Interviewer: The target is the sulfur carrier protein TusA from Colwellia psychrerythraea: MTTTIFQQTNHTLDAIGLRCPEPVMMVRMNIRKIASGETLLIKCDDPSTARDIPSFCRFMEHELLAKQTDTLPFLYVIKKN

The starting design is an 87-residue minibinder: SRAARAARALRLGRRLLELVDRRIDRLVRERGDSPAVQRLAMRYFSLAWRRILSALRIAGVLDDDGPPIPDLAEAEREIDAIAEEVR

Backbone model:
């Protein structure tokens, strides 16, 4: 069985149904609570997250390890630095 | 230079989010995590996030034609109205 980066995260956030800026607020709240080097999977369906999540990672200097926005739900994996 | 302005803007934005985080934490601690407190916290975050996106756009990191930087006085009035509801 092949395990993907989306299946191997330390934490998960379900932000499906939330709209800008709620998904990024929830990402911020979750990232504050995890340790450096840990990963967070975000599940969401707001198209604004394609702008907001990469901008958050760049702004906070976290790593956006992966994204999947071809199908719903959208998936993002962030590593806290 | 543009790079120096970008670095400054990002540092200021990080400090703004930290201040917002502390304000929200204080609100929850003092008044509980009610729906009204949650709405107020969202407004503080929304104001900060809009300023951060504007700073990223000025720095050339983000080309966003989204809403303009909100009128600060109007945003403060909205926050004050929700804060009164929390009382």
């Amino acid at each position: 069985m092949t395990t993907t980066i989306f299946q191997q995260t330390n934490h998960t956030l379900d932000a499906i149904g939330l709209r800008c800026p709620e998904p990024v607020m929830m990402v911020r709240m979750n990232i504050r609570k995890i340790a450096s080097g840990e990963t967070l999977l975000i599940k969401c369906d707001d198209p604004s997250t394609a702008r907001d999540i990469p901008s958050f990672c760049r702004f906070m200097e976290h790593e956006l390890l992966a994204k999947q926005t071809d199908t719903l739900p959208f998936l993002y994996v962030i590593k806290k630095n | 230079s543009r790079a120096a302005r970008a670095a400054r803007a990002l540092r200021l934005g990080r400090r703004l989010l930290e201040l917002v985080d502390r304000r929200i934490d204080r609100l929850v601690r003092e008044r509980g995590d009610s729906p009204a407190v949650q709405r107020l916290a969202m407004r503080y975050f929304s104001l900060a996030w809009r300023r951060i996106l504007s700073a990223l756009r000025i720095a050339g990191v983000l080309d966003d034609d989204g809403p303009p930087i909100p009128d600060l006085a109007e945003a403060e009035r909205e926050i004050d109205a929700i804060a009164e509801e929390v009382r």

Where do they meet?

Designer: On a mostly helical target surface, where nonpolar P21, V24, M25, F56 and F59 lie among charged R28, R32, R51, D52, R58 and E61. The binder presents its first two helices and a loop. These structures and binding effects, however believable, are computed rather than measured.

Interviewer: What does W49M+I52S+L53Q do in helix 2?

Designer: Computed binding goes up sharply, making this variant the reference, the design we build on. M49 keeps the target's D52 and F56 but gives up tryptophan's hydrogen bond to D52, which Q53 now supplies. S52, like isoleucine, touches target F59. Slimmer, partly polar side chains may fit better, though no single replacement can take the credit.

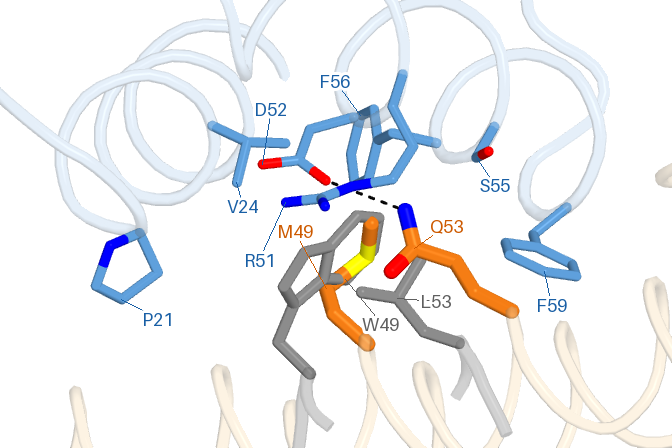
W49M+L53Q is shown with old side chains in gray, new ones in orange, and target residues, including D52 and F56, in blue. Dashes in these pictures mark polar contacts in a single prediction; a bond that most other predictions lack is treated as absent in the text.

Interviewer: And S46M+M49L+Q53E+D65P?

Designer: It sends computed binding down, so the reference stays. M46 reaches target V24, but L49 trades the target's D52 and F56 for S55. E53 forms a salt bridge with target R51 while putting a negative charge beside D52, a plausible source of repulsion.

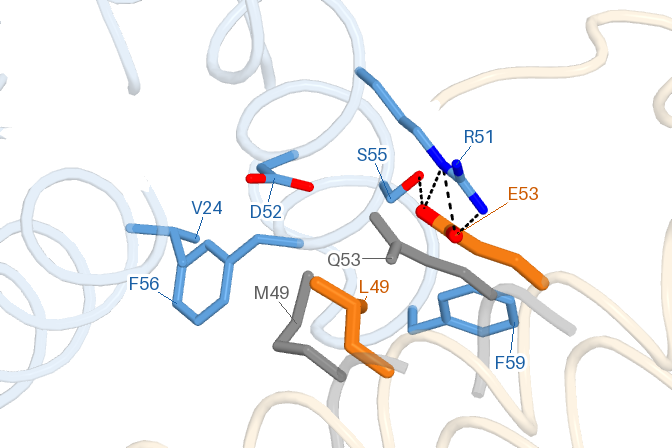
Q53E+M49L is shown with target R51, D52, S55 and F56.

Interviewer: What about L10W+F45I+S52M+L56F?

Designer: Computed binding falls steeply, and no reliable complex emerges. In the reference, F45 lies against the target's V24, M25, R28 and F56, while the other three touch F59. Losing that ring or crowding target F59 could be responsible.

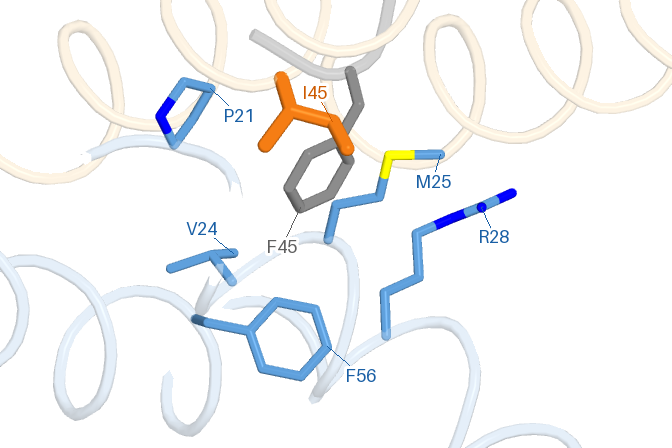
F45I is shown with target V24, M25, R28 and F56.

Interviewer: How does R23L+S52A+V61I+I69P fare?

Designer: Computed binding holds about level, and the reference stands. A52 still meets target F59. In the loop, I61 gains a backbone hydrogen bond with target R58, and P69 reaches C20. However, binder M42 loses target M25 and Q53 loses F59, so gains and losses may cancel.

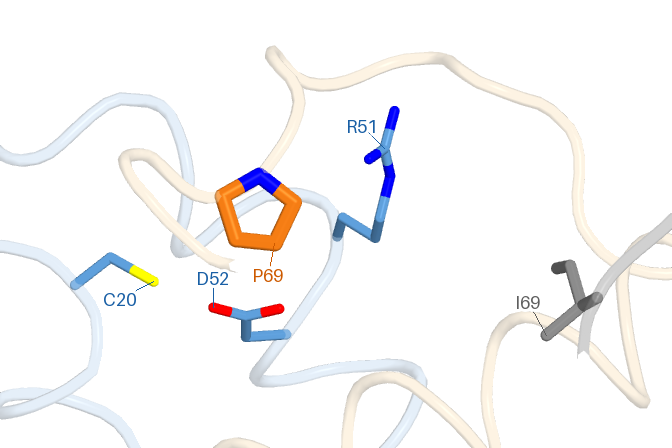
I69P is shown with target C20, R51 and D52, the old binder overlaid on the new pose.

Interviewer: What happens with L10H+G13I+Q53M+L56N?

Designer: Computed binding goes far down, leaving the binder's placement uncertain. Two leucines that met target F59 become polar, position 13 grows beside that ring, and methionine cannot reproduce Q53's hydrogen bond to target D52. Any of these might hurt.

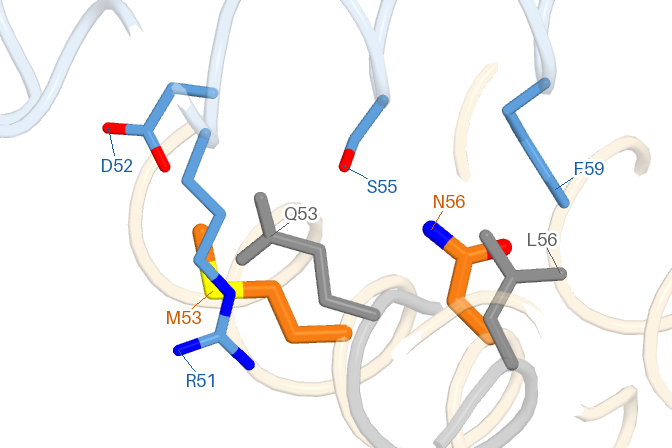
Q53M+L56N is shown with target D52, S55 and F59.

Interviewer: And R14I+D21Q+Q53F?

Designer: A large drop in computed binding follows, with no dependable structure. The replacements remove the charges pairing R14 with target E61 and D21 with target R28 and R32, along with Q53's amide. Those charged partners probably go unsatisfied.

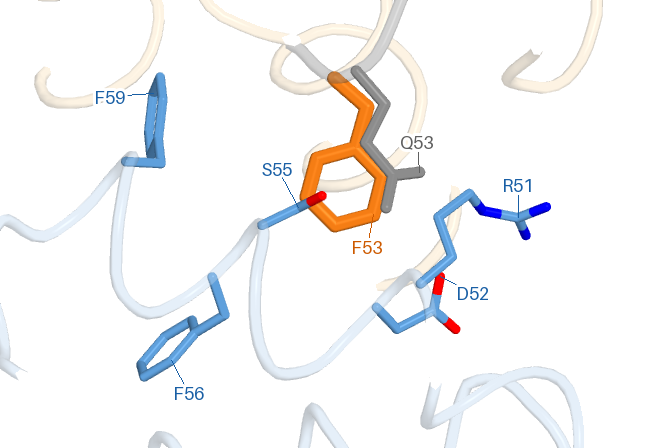
Q53F is shown with target R51, D52 and F59.

Interviewer: What does R23L+M42Q+M49Y+Q53L give?

Designer: Computed binding goes down. Y49 makes broad contact and hydrogen bonds to the target backbone at D52 and F56. Yet Q42, though bonded to target E22, gives up P21 and M25, and L53 retains only target R51. The losses may outweigh what tyrosine adds.

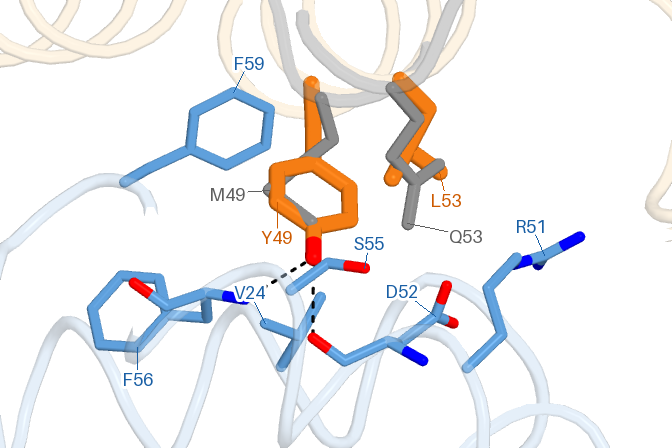
M49Y+Q53L is shown with target V24, R51, D52 and F56.

Interviewer: What about E18K+Q38M+A55Y+I69L?

Designer: Computed binding goes up, and this becomes the reference. In helix 1, E18 only grazed target M60, whereas K18 rests against it and forms a salt bridge with E61. M38 reaches target M29, while Y55 and L69 make no lasting contact. The charge reversal is an attractive explanation, but it is not isolated.

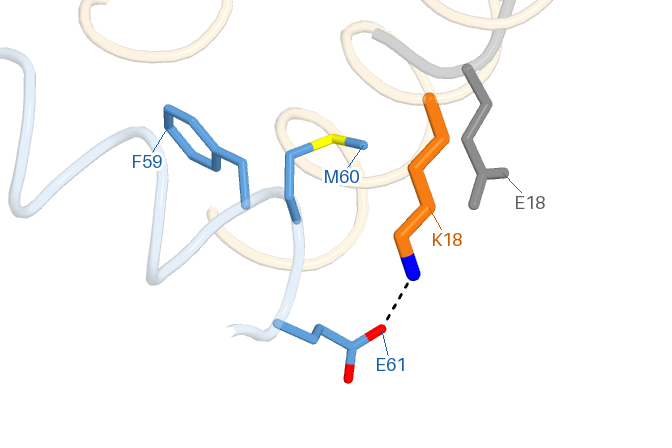
E18K is shown with target F59, M60 and E61.

Interviewer: And L10Y alone?

Designer: That takes computed binding down. Leucine touched the target's R58 and F59; tyrosine hydrogen bonds to R58 but leaves F59, and binder R14 loses its bond to the R58 backbone. Covering F59 appears more valuable than the new polar contact.

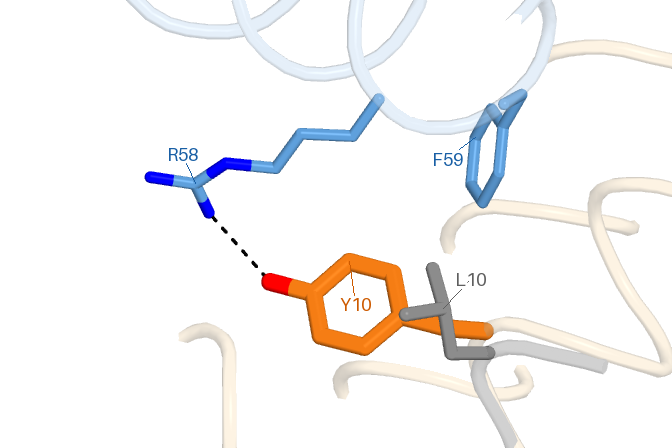
L10Y is shown with target R58 and F59.

Interviewer: How about S46M+R50Y+I79V?

Designer: Computed binding slips slightly, so the variant is set aside. M46 adds the target's V24 and M25, Y50 merely brushes the surface, and V79 has no steady partner. Meanwhile binder R14 loses its salt bridge to target E61, perhaps offsetting any gain.

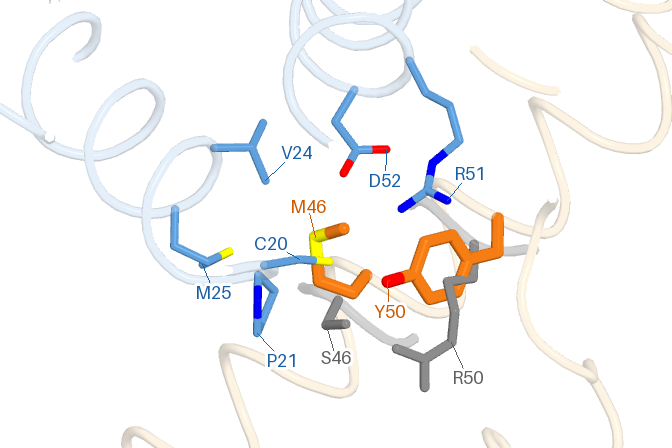
S46M+R50Y is shown with target P21, V24, M25 and R51.

Interviewer: What does Q53L do by itself?

Designer: Computed binding is essentially unchanged, and Q53 stays. Leucine keeps the target's R51 and F59 without glutamine's hydrogen bonds to D52 and S55. Those bonds therefore look dispensable here, a caution against blaming earlier drops on their loss.

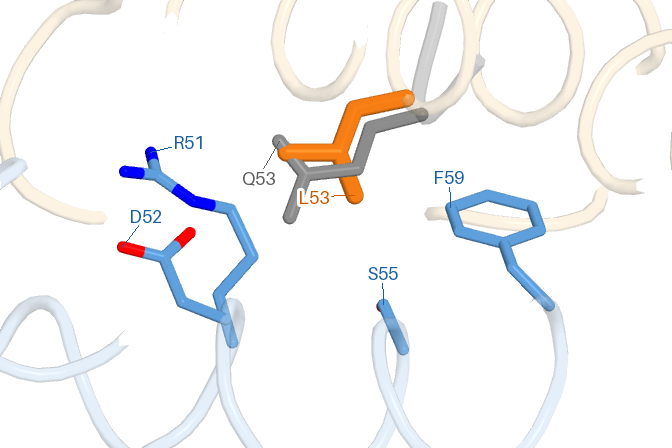
Q53L is shown with target R51, D52, S55 and F59.

Interviewer: And I24Y+D25W+F45M?

Designer: Computed binding plunges, and the complex cannot be placed with confidence. D25 paired with the target's R28 and R32, and both I24 and F45 leaned on R28. Removing the acid, adding bulk nearby and losing the phenyl ring could each contribute.

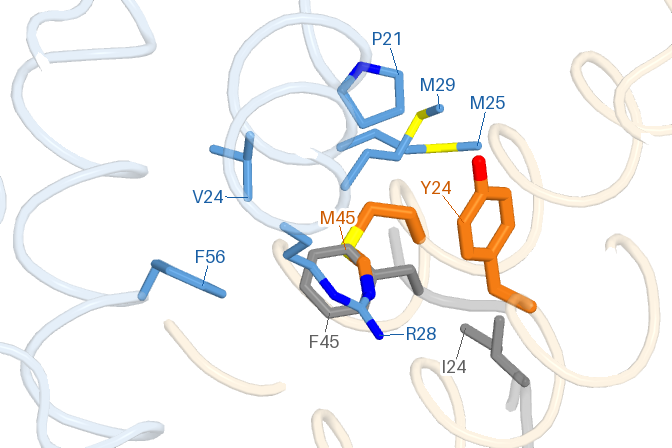
F45M+I24Y is shown with target M25, R28 and F56.

Interviewer: What comes of L17W?

Designer: Computed binding goes down a long way. Tryptophan keeps leucine's target partners, F59 and M60, and adds F56. But binder K18 loses target M60 and the E61 salt bridge, and R14 loses its bond to the target backbone. The larger ring may displace helix 1.

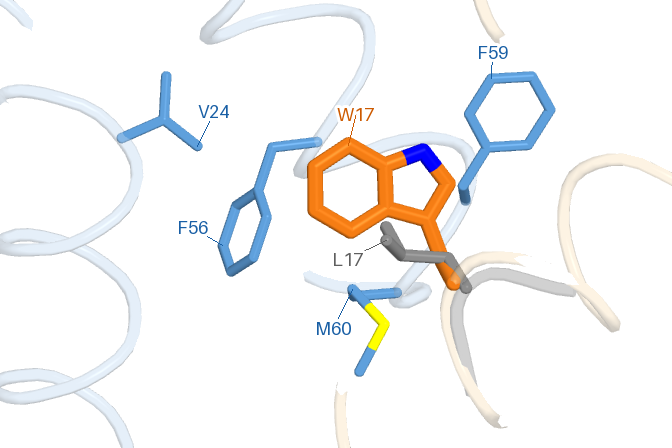
L17W is shown with target F56, F59 and M60.

Interviewer: What about G13W+D25E+Q53H+D65W?

Designer: It lowers computed binding greatly, with no trustworthy arrangement to inspect. G13 sat just within reach of target F59, so tryptophan may not fit. E25 preserves the charge facing target R28 and R32 but lengthens its reach. The cause remains unresolved.

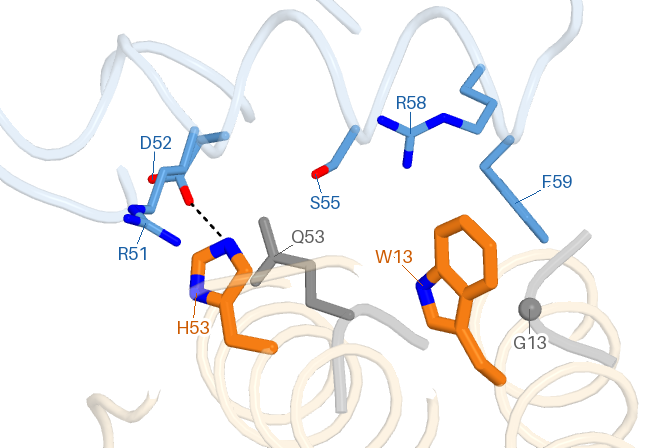
Q53H+G13W is shown with target D52, S55 and F59.

Interviewer: And S46M on its own?

Designer: Computed binding edges up, giving a new reference. Serine touched only target P21, while methionine spans P21, V24 and M25, a nonpolar patch that should suit it. Some neighbouring contacts disappear, perhaps limiting the gain. The earlier declines involving S46M may thus reflect its companion replacements.

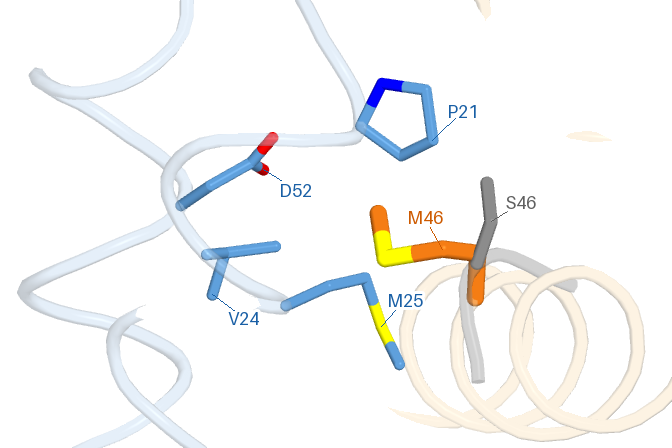
S46M is shown with target P21, V24 and M25.

Interviewer: How does G13W+F45I+Q53Y fare?

Designer: Computed binding goes down heavily, and the binder finds no convincing position. The variant enlarges two residues beside target F59 and removes the ring that met target M25, R28 and F56. Crowding and lost coverage are both plausible.

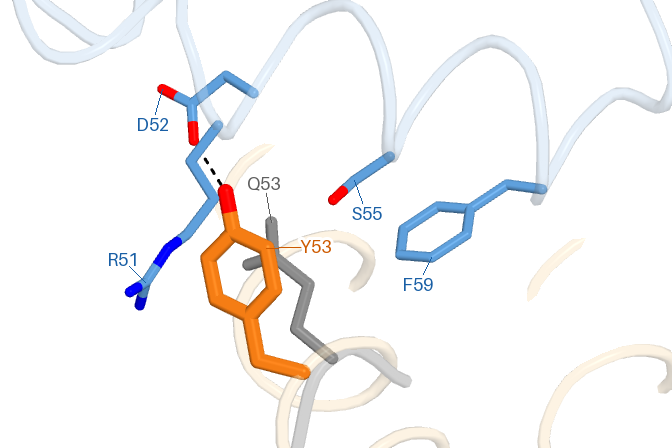
Q53Y is shown with target D52, S55 and F59.

Interviewer: Which design is best overall?

Designer: The one carrying E18K+Q38M+S46M+W49M+I52S+L53Q+A55Y+I69L, with a confidently modelled interface and computed binding far above the start: SRAARAARALRLGRRLLKLVDRRIDRLVRERGDSPAVMRLAMRYFMLAMRRSQSYLRIAGVLDDDGPPLPDLAEAEREIDAIAEEVR

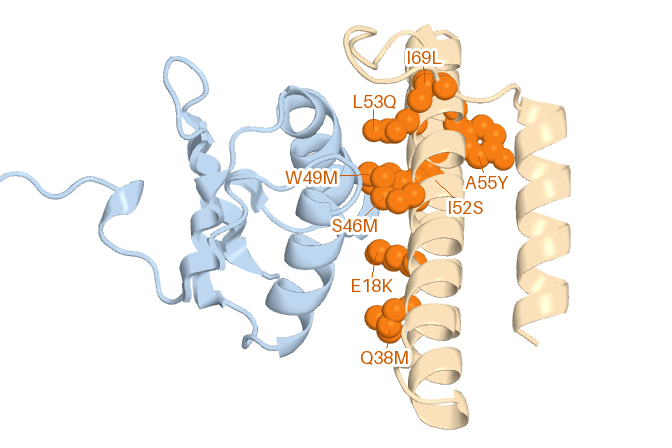
The whole final complex is shown with the target pale blue, the binder pale orange and side chains differing from the start as orange spheres.

Interviewer: What does this target want from a binder?

Designer: The predictions favor modest side chains around target F59: leucines at binder positions 10, 17 and 56, flexible M49, and small residues at 13 and 52. They favor M42, aromatic F45 and M46 over the target's P21, V24, M25 and F56. Charges should be complementary, with binder D21 and D25 facing target R28 and R32, and binder R14 and K18 facing target E61. Position 53 accepts glutamine or leucine.

They disfavor tyrosine at 10 and especially tryptophan at 17. Enlarging G13, replacing F45, removing salt bridges or putting an acid beside target D52 also looks risky, although that evidence comes only from combined replacements.